# Shaping a minibinder against a CENP-V/GFA domain

The site on this CENP-V/GFA domain-containing protein from Embryophyta poses a problem of mixed chemistry. Aromatic side chains on its strands lie beside loops rich in polar groups, so a binder must cover greasy surface without stranding groups that need hydrogen bonds. All structures and binding changes described here are computed, not measured.

Target sequence: MDSELVLHTGGCHCKRVRWQVYAPSSIVAWDCNCSDCSMRRNTHFIVPSERFELLGDSKEFITTYTFGTHTAKHTFCKVCGITSFYIPRSNPDGIAVTLRCVDPGTLTHVEIKCFDGQNWEGSYEQTGIASCSKTTDEDSK

Starting binder, 92 residues: GLSYEERYYERFKEIVLEVLEELRESEEFEDVSEEAFENFREEIERFFEEYAEELLEYGSDNEKKMEALLKYAKERGYESKANKLFAAFMFQ

In silico complex, binder last:
């Protein structure tokens, strides 16, 4: 649980959107597996925007969707459709980095907190990416 | 003017109250009377008054702030409304 920052890289599937981010090597990621969130389900962690940088000409490939109060800006690669980051309502001056879009090798420990609409479910502390145990059952509703 | 921590605190409070007002008009709150909603809003405002020091200590960590709010509201009998506020804040 130290605060030392490590450089991580990542992006979308087709790699037209690429970025780097400074964050600890041990992080807490947030997930929601409730019916209210299931369409946008995006396991992510939050960083201040000054720790995040788009690389190359990535901006040319980003499409932005907003709704409601238009505070959150949901960004996608316009070619492959992947949301590898977005601007969250919870932290409009920050970046929500999609956990599974971080290149392997620099995150050493990830705790995933999954909210099911009532309670936190099975937070796991492990090396690498862990999914909530509810994915198969909750997705069938 | 305001310190870094104070700006983060005010920003967090602003966002929470904005989300709460959005929920007021949502399907999730259709069955909530105006009085019940106002009681919940007042309790959230009391949280900000009573827990200001703790919230300032969290700096820019809005996730920890929101976890504290969720705990506070659940302890005071607002579990359902608090869960909806938490989800709307954290995941939208």
């Amino acid at each position: 649980m130290d605060s030392e920052l490590v450089l991580h890289t990542g992006g979308c599937h087709c790699k037209r959107v690429r970025w780097q981010v400074y964050a600890p090597s041990s992080i807490v990621a947030w997930d929601c597996n409730c019916s209210d969130c299931s369409m946008r389900r995006n396991t992510h962690f939050i960083v201040p925007s000054e720790r995040f940088e788009l690389l190359g000409d990535s901006k040319e490939f980003i499409t932005t969707y907003t709704f409601g109060t238009h505070t959150a800006k949901h960004t996608f690669c316009k070619v492959c459709g992947i949301t590898s980051f977005y601007i969250p309502r919870s932290n409009p001056d920050g970046i929500a980095v999609t956990l599974r879009c971080v290149d392997p090798g620099t995150l050493t420990h990830v705790e995933i907190k999954c909210f099911d609409g009532q309670n936190w479910e099975g937070s796991y502390e492990q090396t690498g990416i862990a999914s909530c145990s509810k994915t198969t059952d909750e997705d069938s509703k | 003017g305001l310190s870094y921590e104070e700006r983060y605190y005010e920003r967090f409070k602003e966002i929470v109250l904005e989300v709460l007002e959005e929920l007021r008009e949502s399907e999730e709150f259709e069955d909530v009377s105006e009085e019940a909603f106002e009681n919940f809003r007042e309790e959230i405002e009391r949280f900000f008054e009573e827990y200001a020091e703790e919230l300032l200590e969290y700096g820019s960590d809005n996730e920890k702030k929101m976890e504290a709010l969720l705990k506070y509201a659940k302890e005071r009998g607002y579990e359902s409304k608090a869960n909806k506020l938490f989800a709307a804040f954290m995941f939208q």

The binder initially rests helix 1 against the target's T69, R89 and P92. Helices 3 and 4 meet the target's W30, its loop around S90 and the stretch from F115 to W120. Replacements always refer to the binder, and each mutant is built from, and compared with, the best design so far.

## N62T, F89H and M90L

There is reason to expect that N62T, F89H and M90L together make binding weaker. In the starting binder, N62 hydrogen-bonds to the backbone of target S90, F89 lies against that serine, and M90 rests on target W30. The mutant has no reliable pose. Shorter reach at 62, added polarity at 89 or branching at 90 could each contribute, and the starting design stays.

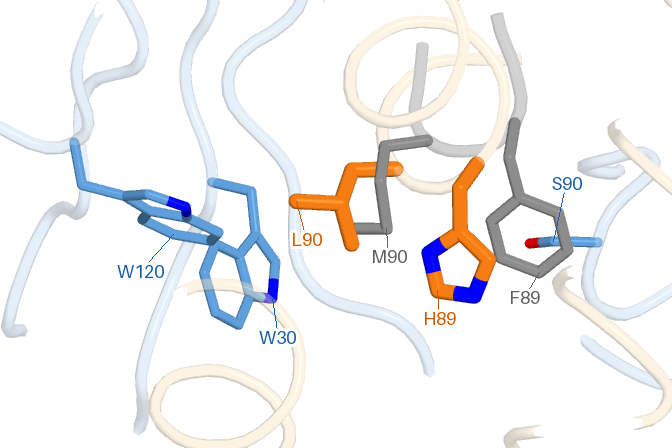
M90L and F89H near target W30, S90 and W120, with old side chains in gray, new ones in orange and target residues in blue. The close-ups each come from a single predicted structure, whose polar contacts are dashed; the description keeps to bonds found in a majority of the models.

## E22Y, N83W and M90I

The combination of E22Y, N83W and M90I is predicted to compromise affinity. It removes the salt bridge from binder E22 to target R89, puts a bulky indole where N83 fits against target F115, G117 and Q118, and again changes the methionine on target W30. The model cannot place this mutant with confidence, and no single replacement can be blamed. All are dropped.

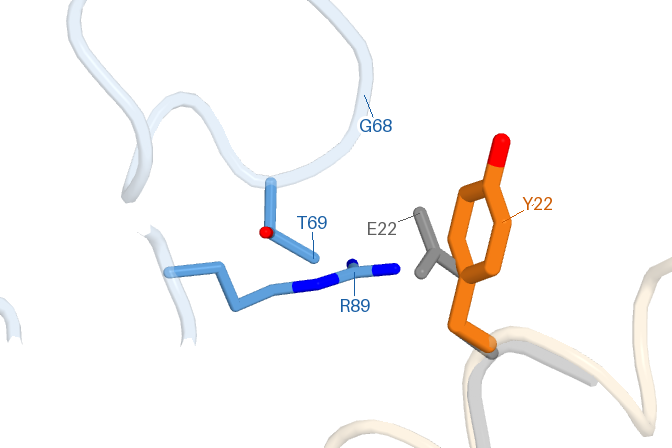
E22Y near target G68, T69 and R89, with the mutant laid onto the earlier design's pose.

## I15L

The sequence containing I15L is predicted to bind about as tightly as before. In helix 1, isoleucine touches target R89 and P92, whereas leucine keeps only P92. Elsewhere, binder E67 gains contact with target W120 and binder A87 loses target F115. Either aliphatic shape seems adequate against the proline, and the starting design remains the best design so far.

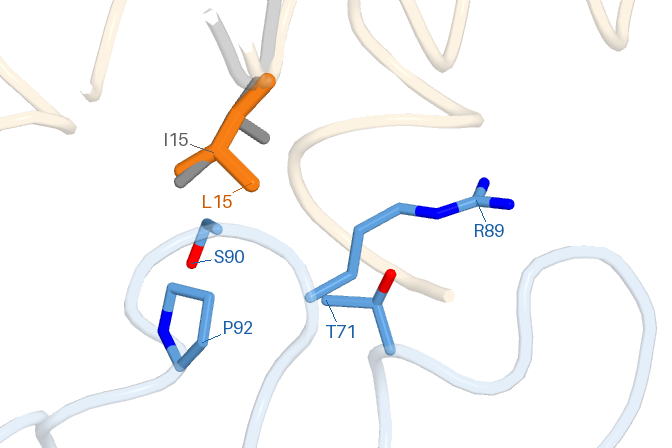
I15L beside target T71, R89, S90 and P92.

## E63Q

Think of E63Q as a predicted upgrade to binding. This helix 3 side chain still lies on target W30, but now also hydrogen-bonds to target S90 and N91. Binder N83 gains a bond to the backbone of target G117 as well. Glutamine keeps glutamate's length, sheds its charge and can donate hydrogen bonds, which probably suits a spot between an aromatic ring and a polar loop. E63Q is carried forward.

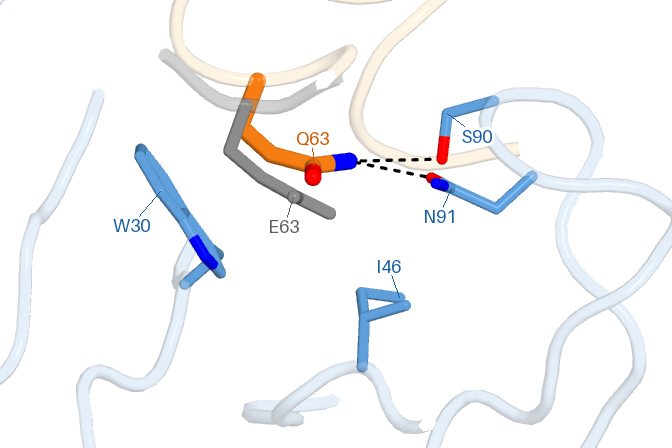
E63Q among target W30, I46, S90 and N91.

## F91Q

There is reason to expect that F91Q makes binding much weaker. Binder F91, in helix 4, nestles among target W30, D31, C32, C37 and F115, and without it no dependable pose emerges. A flexible, polar amide is probably a poor substitute for a flat ring among these largely nonpolar neighbours. F91 stays.

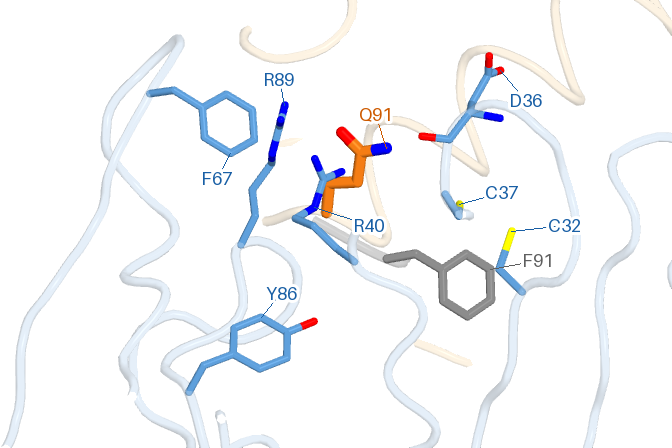
F91Q laid onto the earlier design's pose, near target C32, C37, F67, Y86 and R89.

## E67L

The E67L mutation boosts predicted affinity. Glutamate at this helix 3 position lies against target W30 and W120, forms a salt bridge with target K113 and hydrogen-bonds to W120. Leucine gives up the polar interactions and keeps the contact with both tryptophans. Covering those rings with hydrocarbon is apparently worth more than the ion pair, perhaps because a carboxylate is costly to pull out of water. E67L joins E63Q in the best design so far.

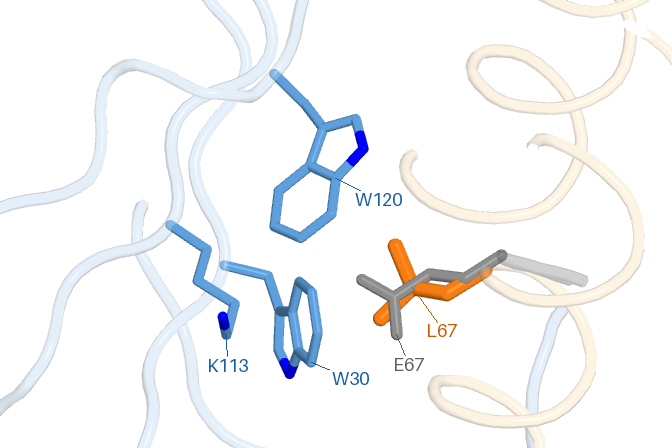
E67L with target W30, K113 and W120.

## K74L

The sequence containing K74L is expected to bind far more loosely. Binder K74 reaches from helix 3 to hydrogen-bond with the backbone of target Q118, and the mutant has no trustworthy pose. Leucine is shorter and its side chain cannot donate a hydrogen bond, which may explain the loss. The lysine is retained.

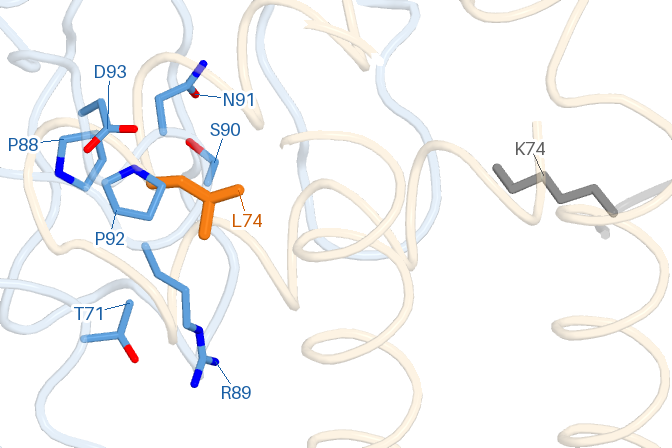
K74L laid onto the earlier design's pose, with target T71 and P88 through D93 drawn.

## L67E, E79R and K81L

Think of L67E, E79R and K81L together as a downgrade to predicted binding. Restored E67 recovers its salt bridge to target K113 and its bond to W120. In helix 4, R79 hydrogen-bonds to target N119 where glutamate only grazed Q118, while position 81 makes no lasting contact as either residue. Binder Q92 trades packing on target R89 for a backbone bond with target H74. The decline fits the earlier preference for leucine at 67, though the other replacements may share in it. None is kept.

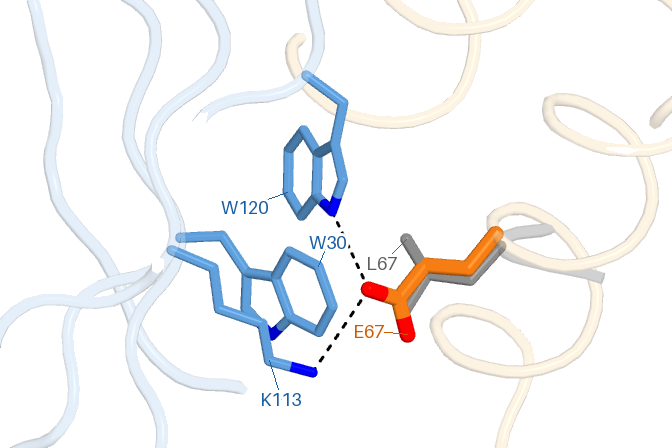
L67E with target W30, K113 and W120.

## E79R

There is reason to expect that E79R alone makes binding much weaker. In place of glutamate's glancing contact with target Q118, arginine lies against target N119 and forms a backbone hydrogen bond with target D139, near the chain's end. These added contacts do not explain the loss, and they show that touching more of the target is no guarantee of improvement. E79 stays.

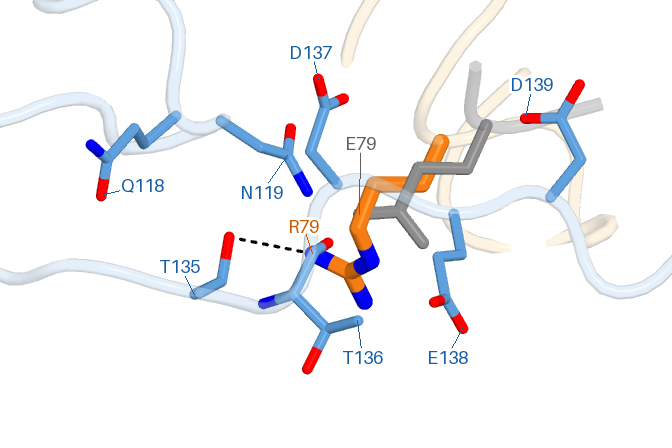
E79R near target Q118, N119 and T135 through D139.

## L67E, K74L and E79R

Combining L67E, K74L and E79R compromises predicted affinity. Binder E67 pairs with target K113 and touches W30 and I129, but no longer W120, which binder R79 now contacts. L74 rests on target T127 instead of bonding to Q118. Binder F86 gains target I129, while N83 loses target Q118 and A88 loses its backbone bond to target R89.

The decline is smaller than with K74L or E79R alone, so the effects do not simply add. The rearranged contacts may partly compensate, but the best design so far is unchanged.

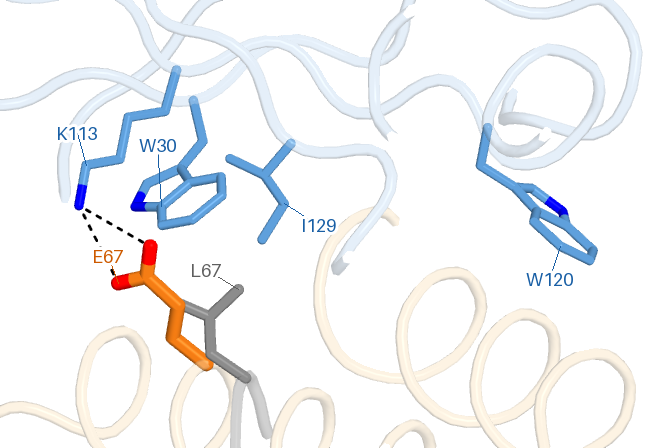
L67E with target W30, K113, W120 and I129.

## M90F

The sequence containing M90F is predicted to bind far more loosely. Both side chains at this helix 4 position rest on target W30, so the contacts offer no explanation. Methionine's slender, flexible chain may fit the tryptophan in a way a rigid ring cannot. That would agree with the earlier mutants carrying branched leucine or isoleucine here, although both had other replacements. M90 is retained.

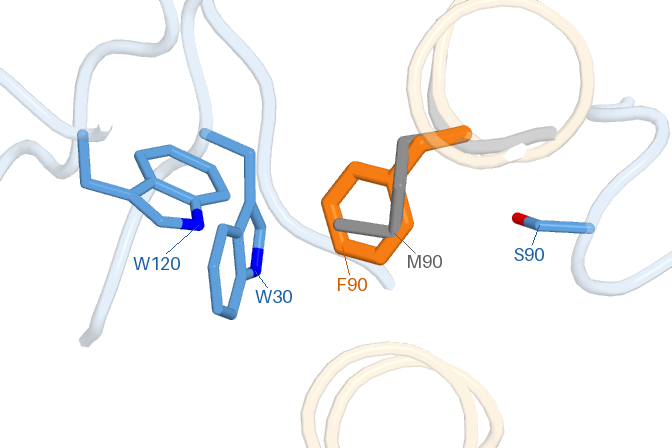
M90F near target W30, S90 and W120.

## R11N

Think of R11N as a predicted downgrade to binding. Binder R11, in helix 1, only brushes target P92, and asparagine makes no persistent contact. Binder Q92 also stops packing against target R89. So marginal a contact hardly accounts for the result, though asparagine's lower tendency to form helices may matter. R11 stays.

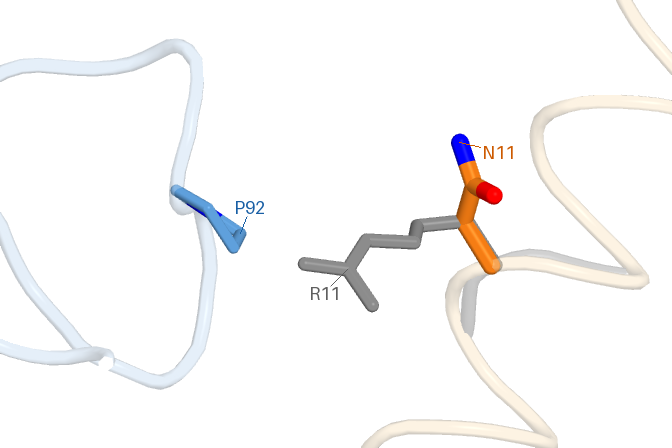
R11N near target P92.

## I15L, V19A and E22Y

There is reason to expect that I15L, V19A and E22Y together make binding stronger. Along helix 1, L15 keeps target P92 while letting go of R89, and the smaller A19 still touches that arginine. Y22 exchanges glutamate's salt bridge with R89 and contact with T69 for packing on target F67 and G68. Binder E18 gains a hydrogen bond to target T71, and binder F89 forms a backbone-to-backbone bond with target S90, although Q92 loses its packing on R89.

A smaller residue at 19 may let the helix settle while tyrosine covers the loop. Still, I15L was neutral alone and E22Y appeared in a weaker combination, so the credit belongs to the set. All three are carried forward.

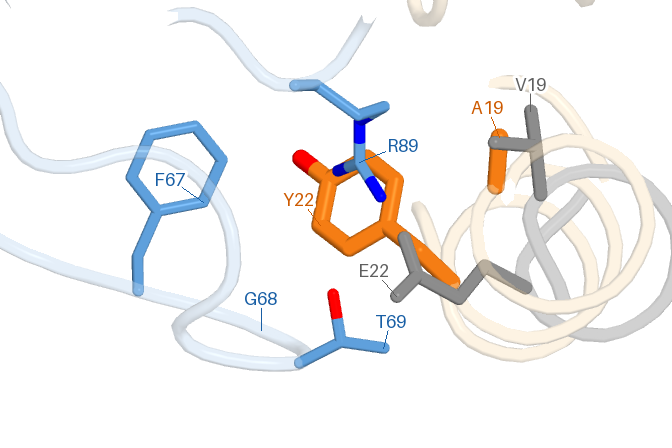
E22Y and V19A beside target F67, G68, T69 and R89.

## L15F

The L15F mutation severely compromises predicted affinity. Phenylalanine still touches target P92, and binder R11 gains a salt bridge to target D93. However, binder A19 loses target R89, and binder Q92 loses both its contact with target F67 and its backbone pairing with R89. A position that accepts isoleucine or leucine may lack room for a ring, which could push neighbouring parts of the binder away. L15 stays.

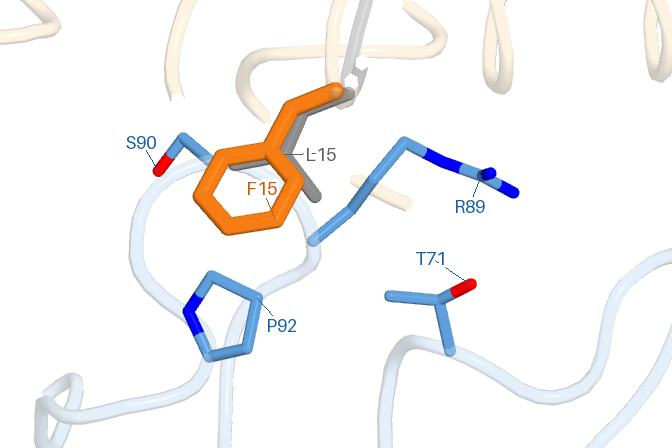
L15F beside target T71, R89, S90 and P92.

## E28Y, Q63M and F86W

The sequence containing E28Y, Q63M and F86W is expected to bind far more loosely, and it yields no convincing pose. E28Y removes a binder loop charge that sits near the like-charged target D36, which might seem helpful. But methionine cannot reproduce Q63's bonds to target S90 and N91, and tryptophan enlarges the ring lying against target F115 and W120. The individual effects cannot be separated, and all three are dropped.

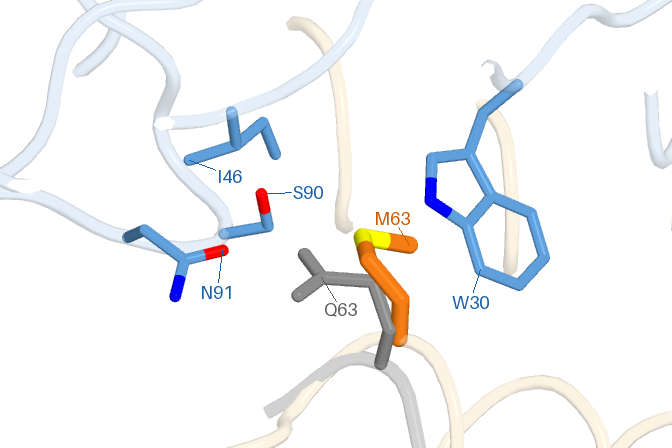
Q63M among target W30, I46, S90 and N91.

## K74A

Think of K74A as a major downgrade to predicted binding. Alanine removes the side chain that bonds to the backbone of target Q118, and the pose becomes uncertain. Since both a small and a larger nonpolar residue fare badly here, the likelier cause is the missing amine rather than crowding by leucine. K74 is kept.

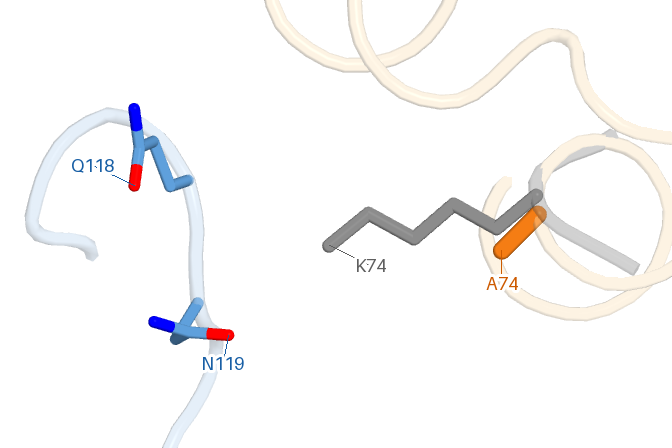
K74A near target Q118 and N119, laid onto the earlier design's pose.

## A19S

There is reason to expect that A19S makes binding weaker. Alanine sits against target R89, whereas serine scarcely reaches it. Valine also made this contact, which suggests that the position needs nonpolar surface and that small size is not enough. A19 stays.

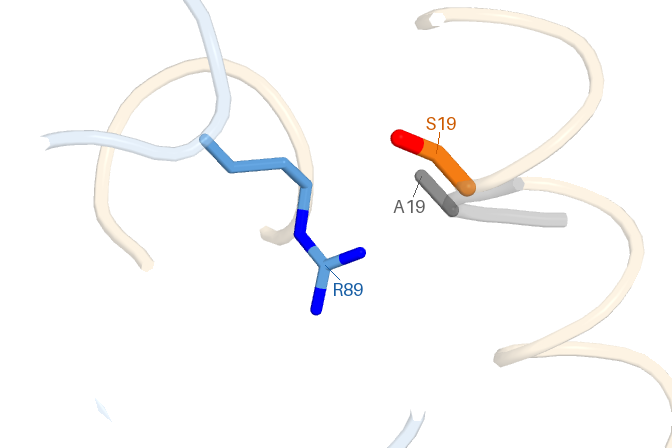
A19S beside target R89.

## F91W

The F91W mutation sharply compromises predicted affinity, and the pose shifts. Tryptophan keeps target C37 but leaves W30, D31, C32, H44 and F115 for R40, H74 and Y86, with a backbone bond to H74. Helix 1 rearranges too: binder L15 and E18 gain polar interactions with target R89, E18 loses T71, A19 loses R89, and Y22 moves from target F67 to T69. The indole seems too large for phenylalanine's pocket. With glutamine also disfavoured, both size and nonpolar character appear to matter, and F91 is retained.

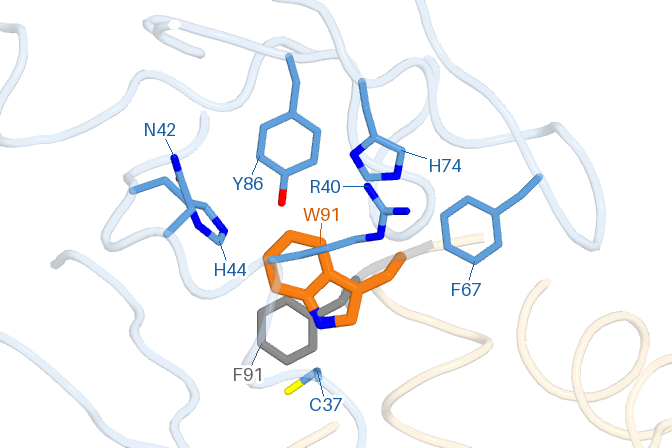
F91W near target C37, R40, H44, H74 and Y86, with the old binder laid onto the new pose.

## The resulting design

The best design overall carries I15L, V19A, E22Y, E63Q and E67L. Its modelled interface is confident, and it is predicted to bind far better than the starting design.

Its sequence: GLSYEERYYERFKELVLEALEYLRESEEFEDVSEEAFENFREEIERFFEEYAEELLEYGSDNQKKMLALLKYAKERGYESKANKLFAAFMFQ

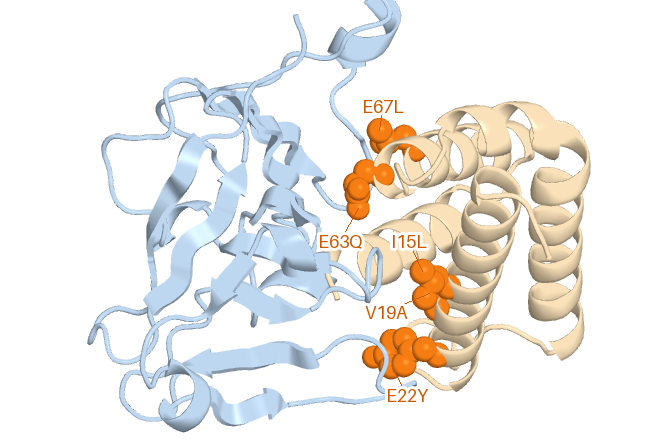
The final complex, with the target in pale blue, the binder in pale orange and side chains that differ from the start as orange spheres.

## What this target wants

The predictions favor a closely fitted nonpolar centre: binder F91 among target W30, C32, C37, H44 and F115, flexible M90 on target W30, and L67 against target W30 and W120. Binder N83 and F86 cover target F115, although neither was varied alone.

Around that centre, they favor side chains that donate hydrogen bonds, especially binder Q63 for target S90 and N91, and binder K74 for the backbone of target Q118. Binder N62, A88, F89 and Q92 also hold the target's R89 and S90 through hydrogen bonds involving backbone. On helix 1, the preferred set is aliphatic L15 on target P92, small nonpolar A19 on target R89, and aromatic Y22 on target F67 and G68.

The predictions argue against phenylalanine at binder positions 15 and 90, glutamine or tryptophan at 91, glutamate at 63 and 67, and nonpolar replacements at 74. Serine at 19, asparagine at 11 and arginine at 79 are also best avoided. Salt bridges need not be preserved for their own sake, since the favored design gives up those to target K113 and R89.